A nanobody against SpoIIAA-like from Ekhidna

The target is SpoIIAA-like from Ekhidna: MPIDQTTYKGKKIITVSYEDFQSKELMIESAKRLADYILSQPEDHIRVFMDLNEALGSREFMAASKAARLRVYAEKTTTSAAIGVTGMKKVLLKGYNAISKSKGVVPFDTKEQALEYLISDGEE

The starting nanobody, numbered sequentially along its chain: QVQLVESGGGLVQPGGSLRLSCVASGFTFDTQAANWFRQAPGKEREFVAGVLYEVGATYYADSVKGRFTVSRDDAKNTVYLQMNSLKPEDTGVYYCKRLLRNSRTALWGQGTQVTVSS

All structures here are computed, and every effect on binding is a prediction rather than a measurement.

Candidate 1. The nanobody receives serine in place of Ala34 in CDR1 and valine in place of Ala57 in CDR2. Neither alanine touches the target consistently. Predicted binding is essentially unchanged, and the starting design remains the baseline. The new residues also make no lasting contact, which probably explains their neutrality.

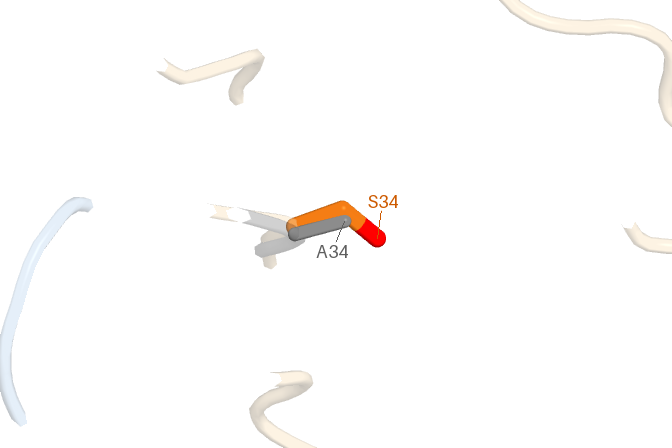
Serine (orange) in place of nanobody Ala34 (gray), with no target residue (blue in other close-ups) near enough to draw. The close-ups each come from a single predicted structure, whose polar contacts are dashed; the text counts only contacts that most of the models share.

Candidate 2. Phenylalanine goes in place of Leu99, a CDR3 residue that rests against target Glu75, Lys76 and Thr77. The mutation is predicted to diminish binding and is dropped. No reliable bound arrangement emerges, suggesting that the larger, rigid ring fits this surface less well than leucine.

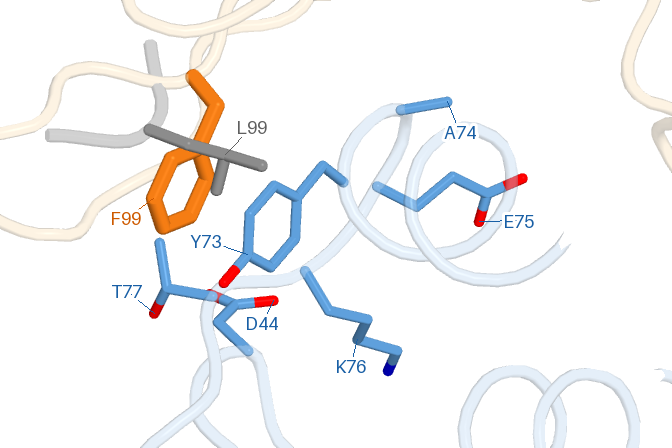
Phenylalanine in place of nanobody Leu99, with target Asp44 and Tyr73 through Thr77.

Candidate 3. CDR3 takes isoleucine in place of Leu100, which only grazes target Thr77. Predicted affinity is higher, and this becomes the baseline. Isoleucine's own contact is just as marginal, but nanobody Asn102 gains a hydrogen bond to the backbone of target Lys103. Branching close to the main chain may favor a loop shape that positions this asparagine.

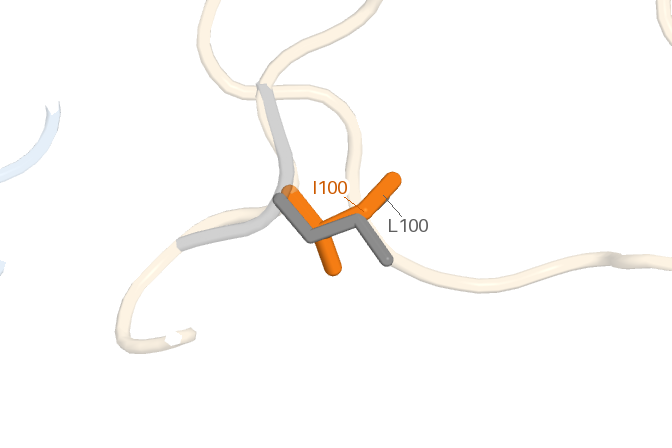
Isoleucine in place of nanobody Leu100, with no target residue close enough to show.

Candidate 4. Two CDR3 mutations put serine in place of Lys97 and tyrosine in place of Arg104. The lysine forms a salt bridge with target Asp44 and a hydrogen bond to the Glu75 backbone. The arginine lies against target His45, Thr79 and Asp121, bonds to the backbone of Leu118 and Ser120, and sits near the like-charged Arg47. Predicted binding is greatly reduced, so the baseline stands. The model cannot place the nanobody with confidence. Losing the salt bridge, the arginine's bonds or both could be responsible.

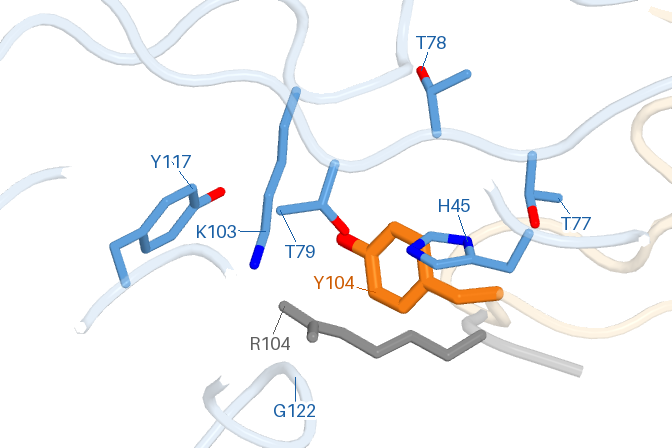
Tyrosine in place of nanobody Arg104, overlaid on the baseline pose near target His45, Thr79 and Tyr117.

Candidate 5. With aspartate in place of Leu99, a short acidic side chain replaces the one covering target Glu75, Lys76 and Thr77. This is predicted to destabilize the complex severely and is not kept. The binding geometry becomes uncertain, probably because aspartate gives up hydrophobic packing and brings a carboxylate near target Glu75.

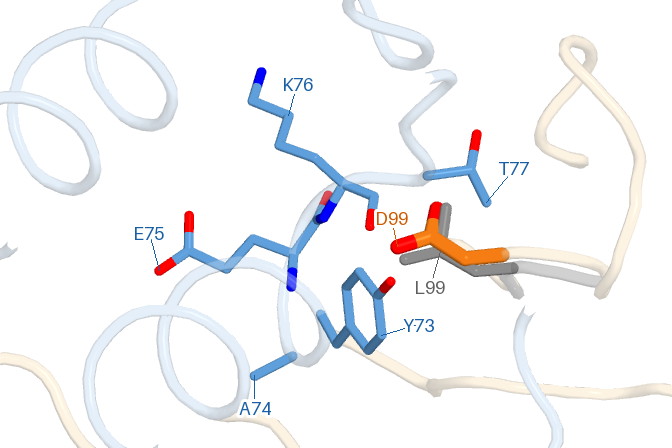
Aspartate in place of nanobody Leu99, overlaid on the baseline pose beside target Tyr73 through Thr77.

Candidate 6. Alanine stands in place of Ile100, the CDR3 residue that brushes target Thr77. Predicted affinity is lower, and isoleucine stays. Alanine makes the same faint contact, so direct interactions do not explain the difference. An effect on loop shape is again plausible.

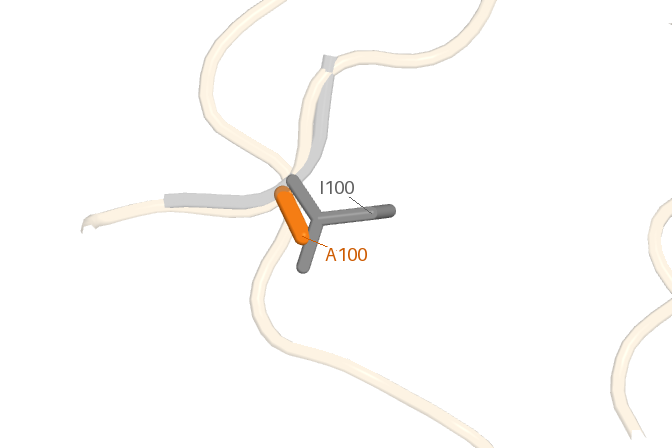
Alanine in place of nanobody Ile100, with no target residue within drawing range.

Candidate 7. This candidate has histidine in place of Tyr59 in CDR2 and serine in place of Arg104 in CDR3. The tyrosine leans on target Ala74, while the arginine contacts target His45, Thr79, Leu118, Ser120 and Asp121, close to Arg47. The pair is predicted to boost binding greatly, and both mutations enter the baseline. Histidine scarcely reaches target Ala74, and serine still meets target His45 and Asp121. Relief of repulsion from target Arg47 may outweigh the lost hydrogen bonds, although neither mutation is tested alone.

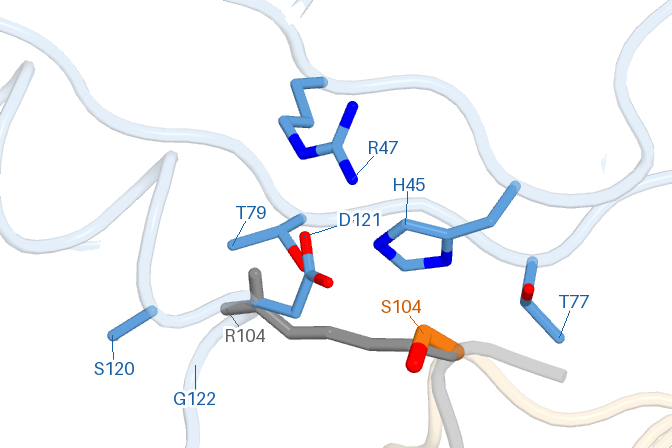
Serine in place of nanobody Arg104, with target residues including His45, Arg47 and Asp121.

Candidate 8. CDR3 receives serine in place of Lys97 and leucine in place of Asn102. The lysine pairs with target Asp44. The asparagine hydrogen-bonds to the target backbone at Lys101 and Lys103 and nestles against Ser102 and Lys103. Predicted affinity is far lower, and both mutations are discarded. No dependable docking remains, plausibly because two polar anchors disappear together: serine cannot form a salt bridge, and leucine's side chain cannot hydrogen-bond.

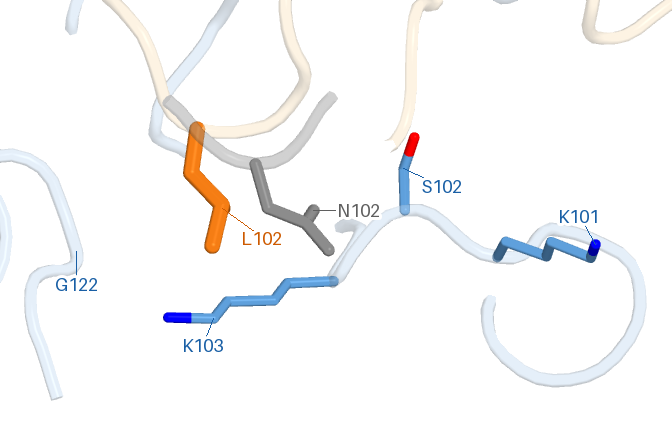
Leucine in place of nanobody Asn102, overlaid on the baseline pose near target Lys101, Ser102 and Lys103.

Candidate 9. The mutations are threonine in place of Arg101 and glycine in place of Ser104, both in CDR3. The arginine touches target Ser102 and, despite their like charges, target Lys101. The serine contacts target His45 and Asp121. Together they are predicted to diminish binding sharply, and the baseline is retained. The nanobody's placement is unresolved. Arginine's packing may be worth more than its repulsion costs, or glycine may loosen the loop.

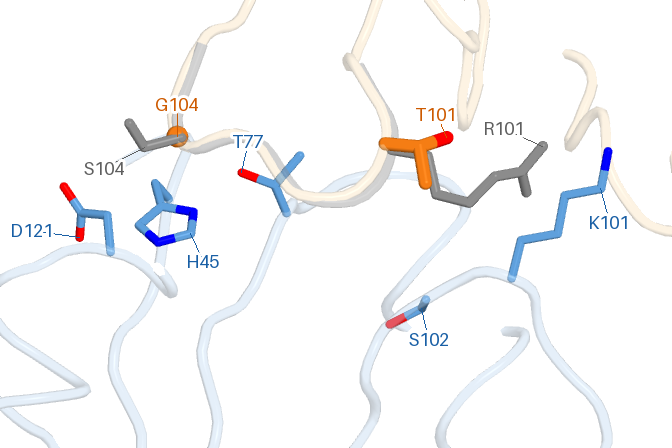
Threonine and glycine in place of nanobody Arg101 and Ser104, with target His45, Thr77, Lys101, Ser102 and Asp121.

Candidate 10. Aspartate in place of Leu99 is now tried on the current baseline, where leucine still covers target Glu75, Lys76 and Thr77. Predicted binding is again much reduced, and leucine stays. Once more no trustworthy arrangement is found, suggesting that the preference for nonpolar packing here survives the changes at nanobody positions 59 and 104.

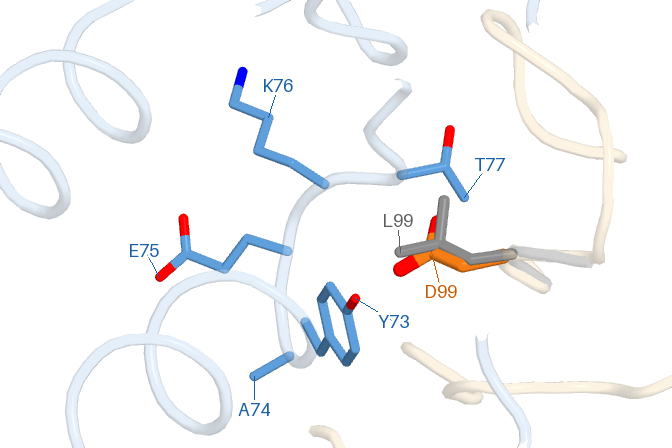
Aspartate in place of nanobody Leu99, superimposed on the baseline pose with target Tyr73 through Thr77.

Candidate 11. Leucine in place of Val55 in CDR2 accompanies alanine in place of Asn102 in CDR3. The valine touches target Leu70, and the asparagine bonds to the backbone of target Lys101 and Lys103. The combination is predicted to destabilize the complex strongly and is set aside. New contacts cannot be assigned reliably. Loss of the asparagine's amide is a likely cause, though crowding by leucine cannot be excluded.

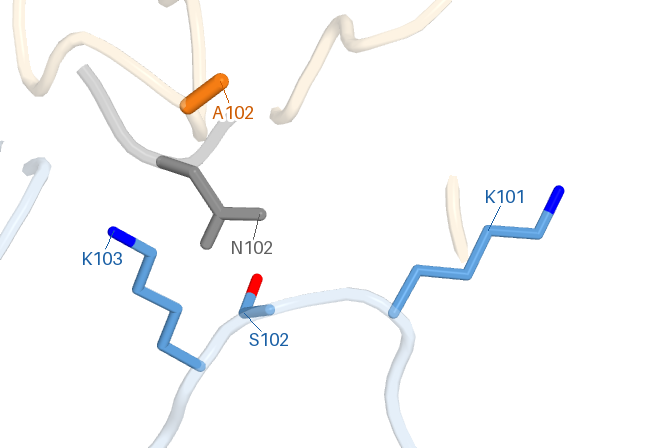
Alanine in place of nanobody Asn102, overlaid on the baseline pose beside target Lys101, Ser102 and Lys103.

Candidate 12. CDR3 takes asparagine in place of Ala106, which sits against target Asp44. The mutation is predicted to stabilize the complex and joins the baseline. Asparagine preserves that contact and adds a hydrogen bond to target Thr77, while nanobody Ser103 loses its backbone bond to the same threonine. The new bond apparently more than repays the loss.

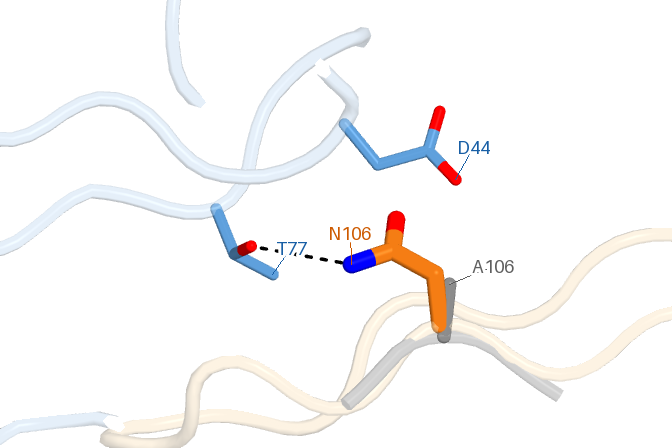
Asparagine in place of nanobody Ala106, with target Asp44 and Thr77.

Candidate 13. The only mutation is tyrosine in place of Asn102, the CDR3 residue bonded to the backbone of target Lys101 and Lys103. Predicted affinity is much lower, so asparagine is kept. The model settles on no convincing complex. A bulky ring probably cannot reproduce the hydrogen-bond geometry of a compact amide.

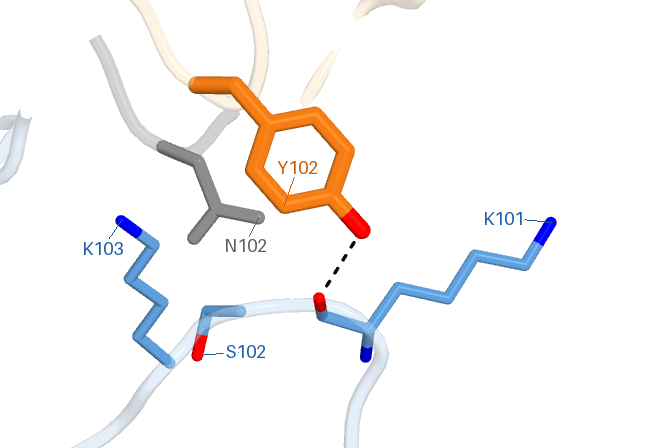
Tyrosine in place of nanobody Asn102, superimposed on the baseline pose with target Lys101, Ser102 and Lys103.

Candidate 14. Glutamate in place of Asn102 puts a negative charge where CDR3 meets target Lys101, Ser102 and Lys103. Predicted binding is sharply reduced, and the baseline holds. Despite the nearby lysines, glutamate finds no stable partner. Nanobody Lys97 loses its salt bridge, and nanobody Arg101 loses its packing against target Lys101 and Ser102. New contacts, from nanobody Glu54 to target Lys101 and from nanobody Ser104 to target Thr77, do not compensate. The site seems to favor a short amide that bonds to backbone over a complementary charge.

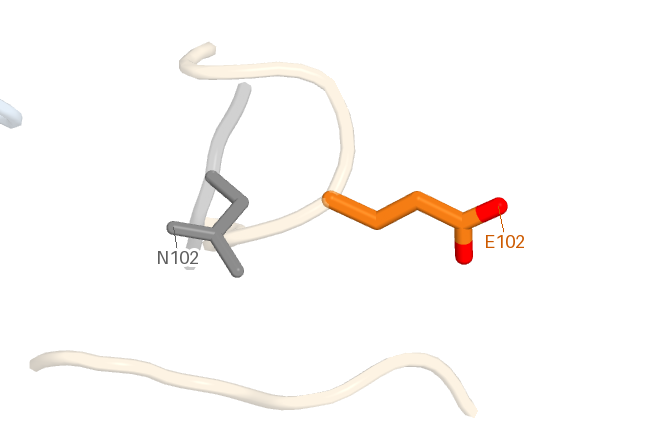
Glutamate in place of nanobody Asn102, with the baseline nanobody overlaid on the new pose and no target residue near enough to draw.

Candidate 15. Leucine goes in place of Asn106, which touches target Asp44 and hydrogen-bonds to target Thr77. This is predicted to diminish binding greatly and is not adopted. Leucine still meets the aspartate, but the hydrogen bond is gone and the nanobody shifts on the target. Since alanine is tolerated without that bond, hydrophobic bulk in a polar spot probably adds to the penalty.

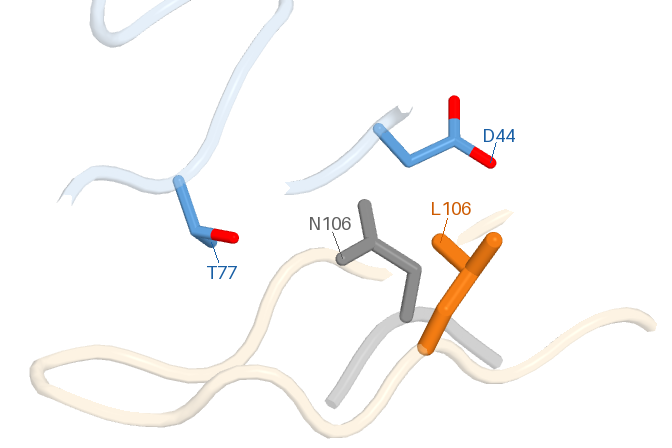
Leucine in place of nanobody Asn106, with target Asp44 and Thr77.

The best design overall is candidate 12, which carries His59, Ile100, Ser104 and Asn106. Its interface is modeled with confidence, and its predicted affinity is far higher than that of the starting nanobody.

Its sequence is: QVQLVESGGGLVQPGGSLRLSCVASGFTFDTQAANWFRQAPGKEREFVAGVLYEVGATHYADSVKGRFTVSRDDAKNTVYLQMNSLKPEDTGVYYCKRLIRNSSTNLWGQGTQVTVSS

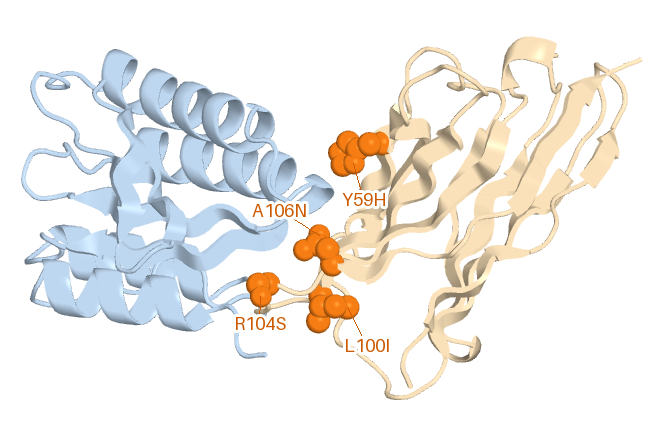
The final complex, with the target in pale blue, the nanobody in pale orange and the mutated side chains as orange spheres.

The predictions favor a binder that combines modest hydrophobic packing with well-placed polar groups. In CDR1 and CDR2, Ala33, Leu52 and Val55 cover the target's helical Leu70, Tyr73 and Ala74. Nanobody Gln32 and Asn35 bond to target backbone, and nanobody Glu54 bonds to target Ser100. None of these positions is varied alone, so their preferences remain open.

In CDR3, the evidence is clearest for leucine at 99, isoleucine at 100, and asparagines at 102 and 106, which bond to the target backbone and target Thr77, respectively. Paired mutations suggest, less firmly, keeping a positive charge at 97 opposite target Asp44, arginine at 101, and a small, neutral serine at 104 against target His45, together with histidine at 59. The predictions argue against aspartate or phenylalanine at 99, alanine at 100, any of the tested replacements for the amide at 102, and hydrophobic bulk at 106.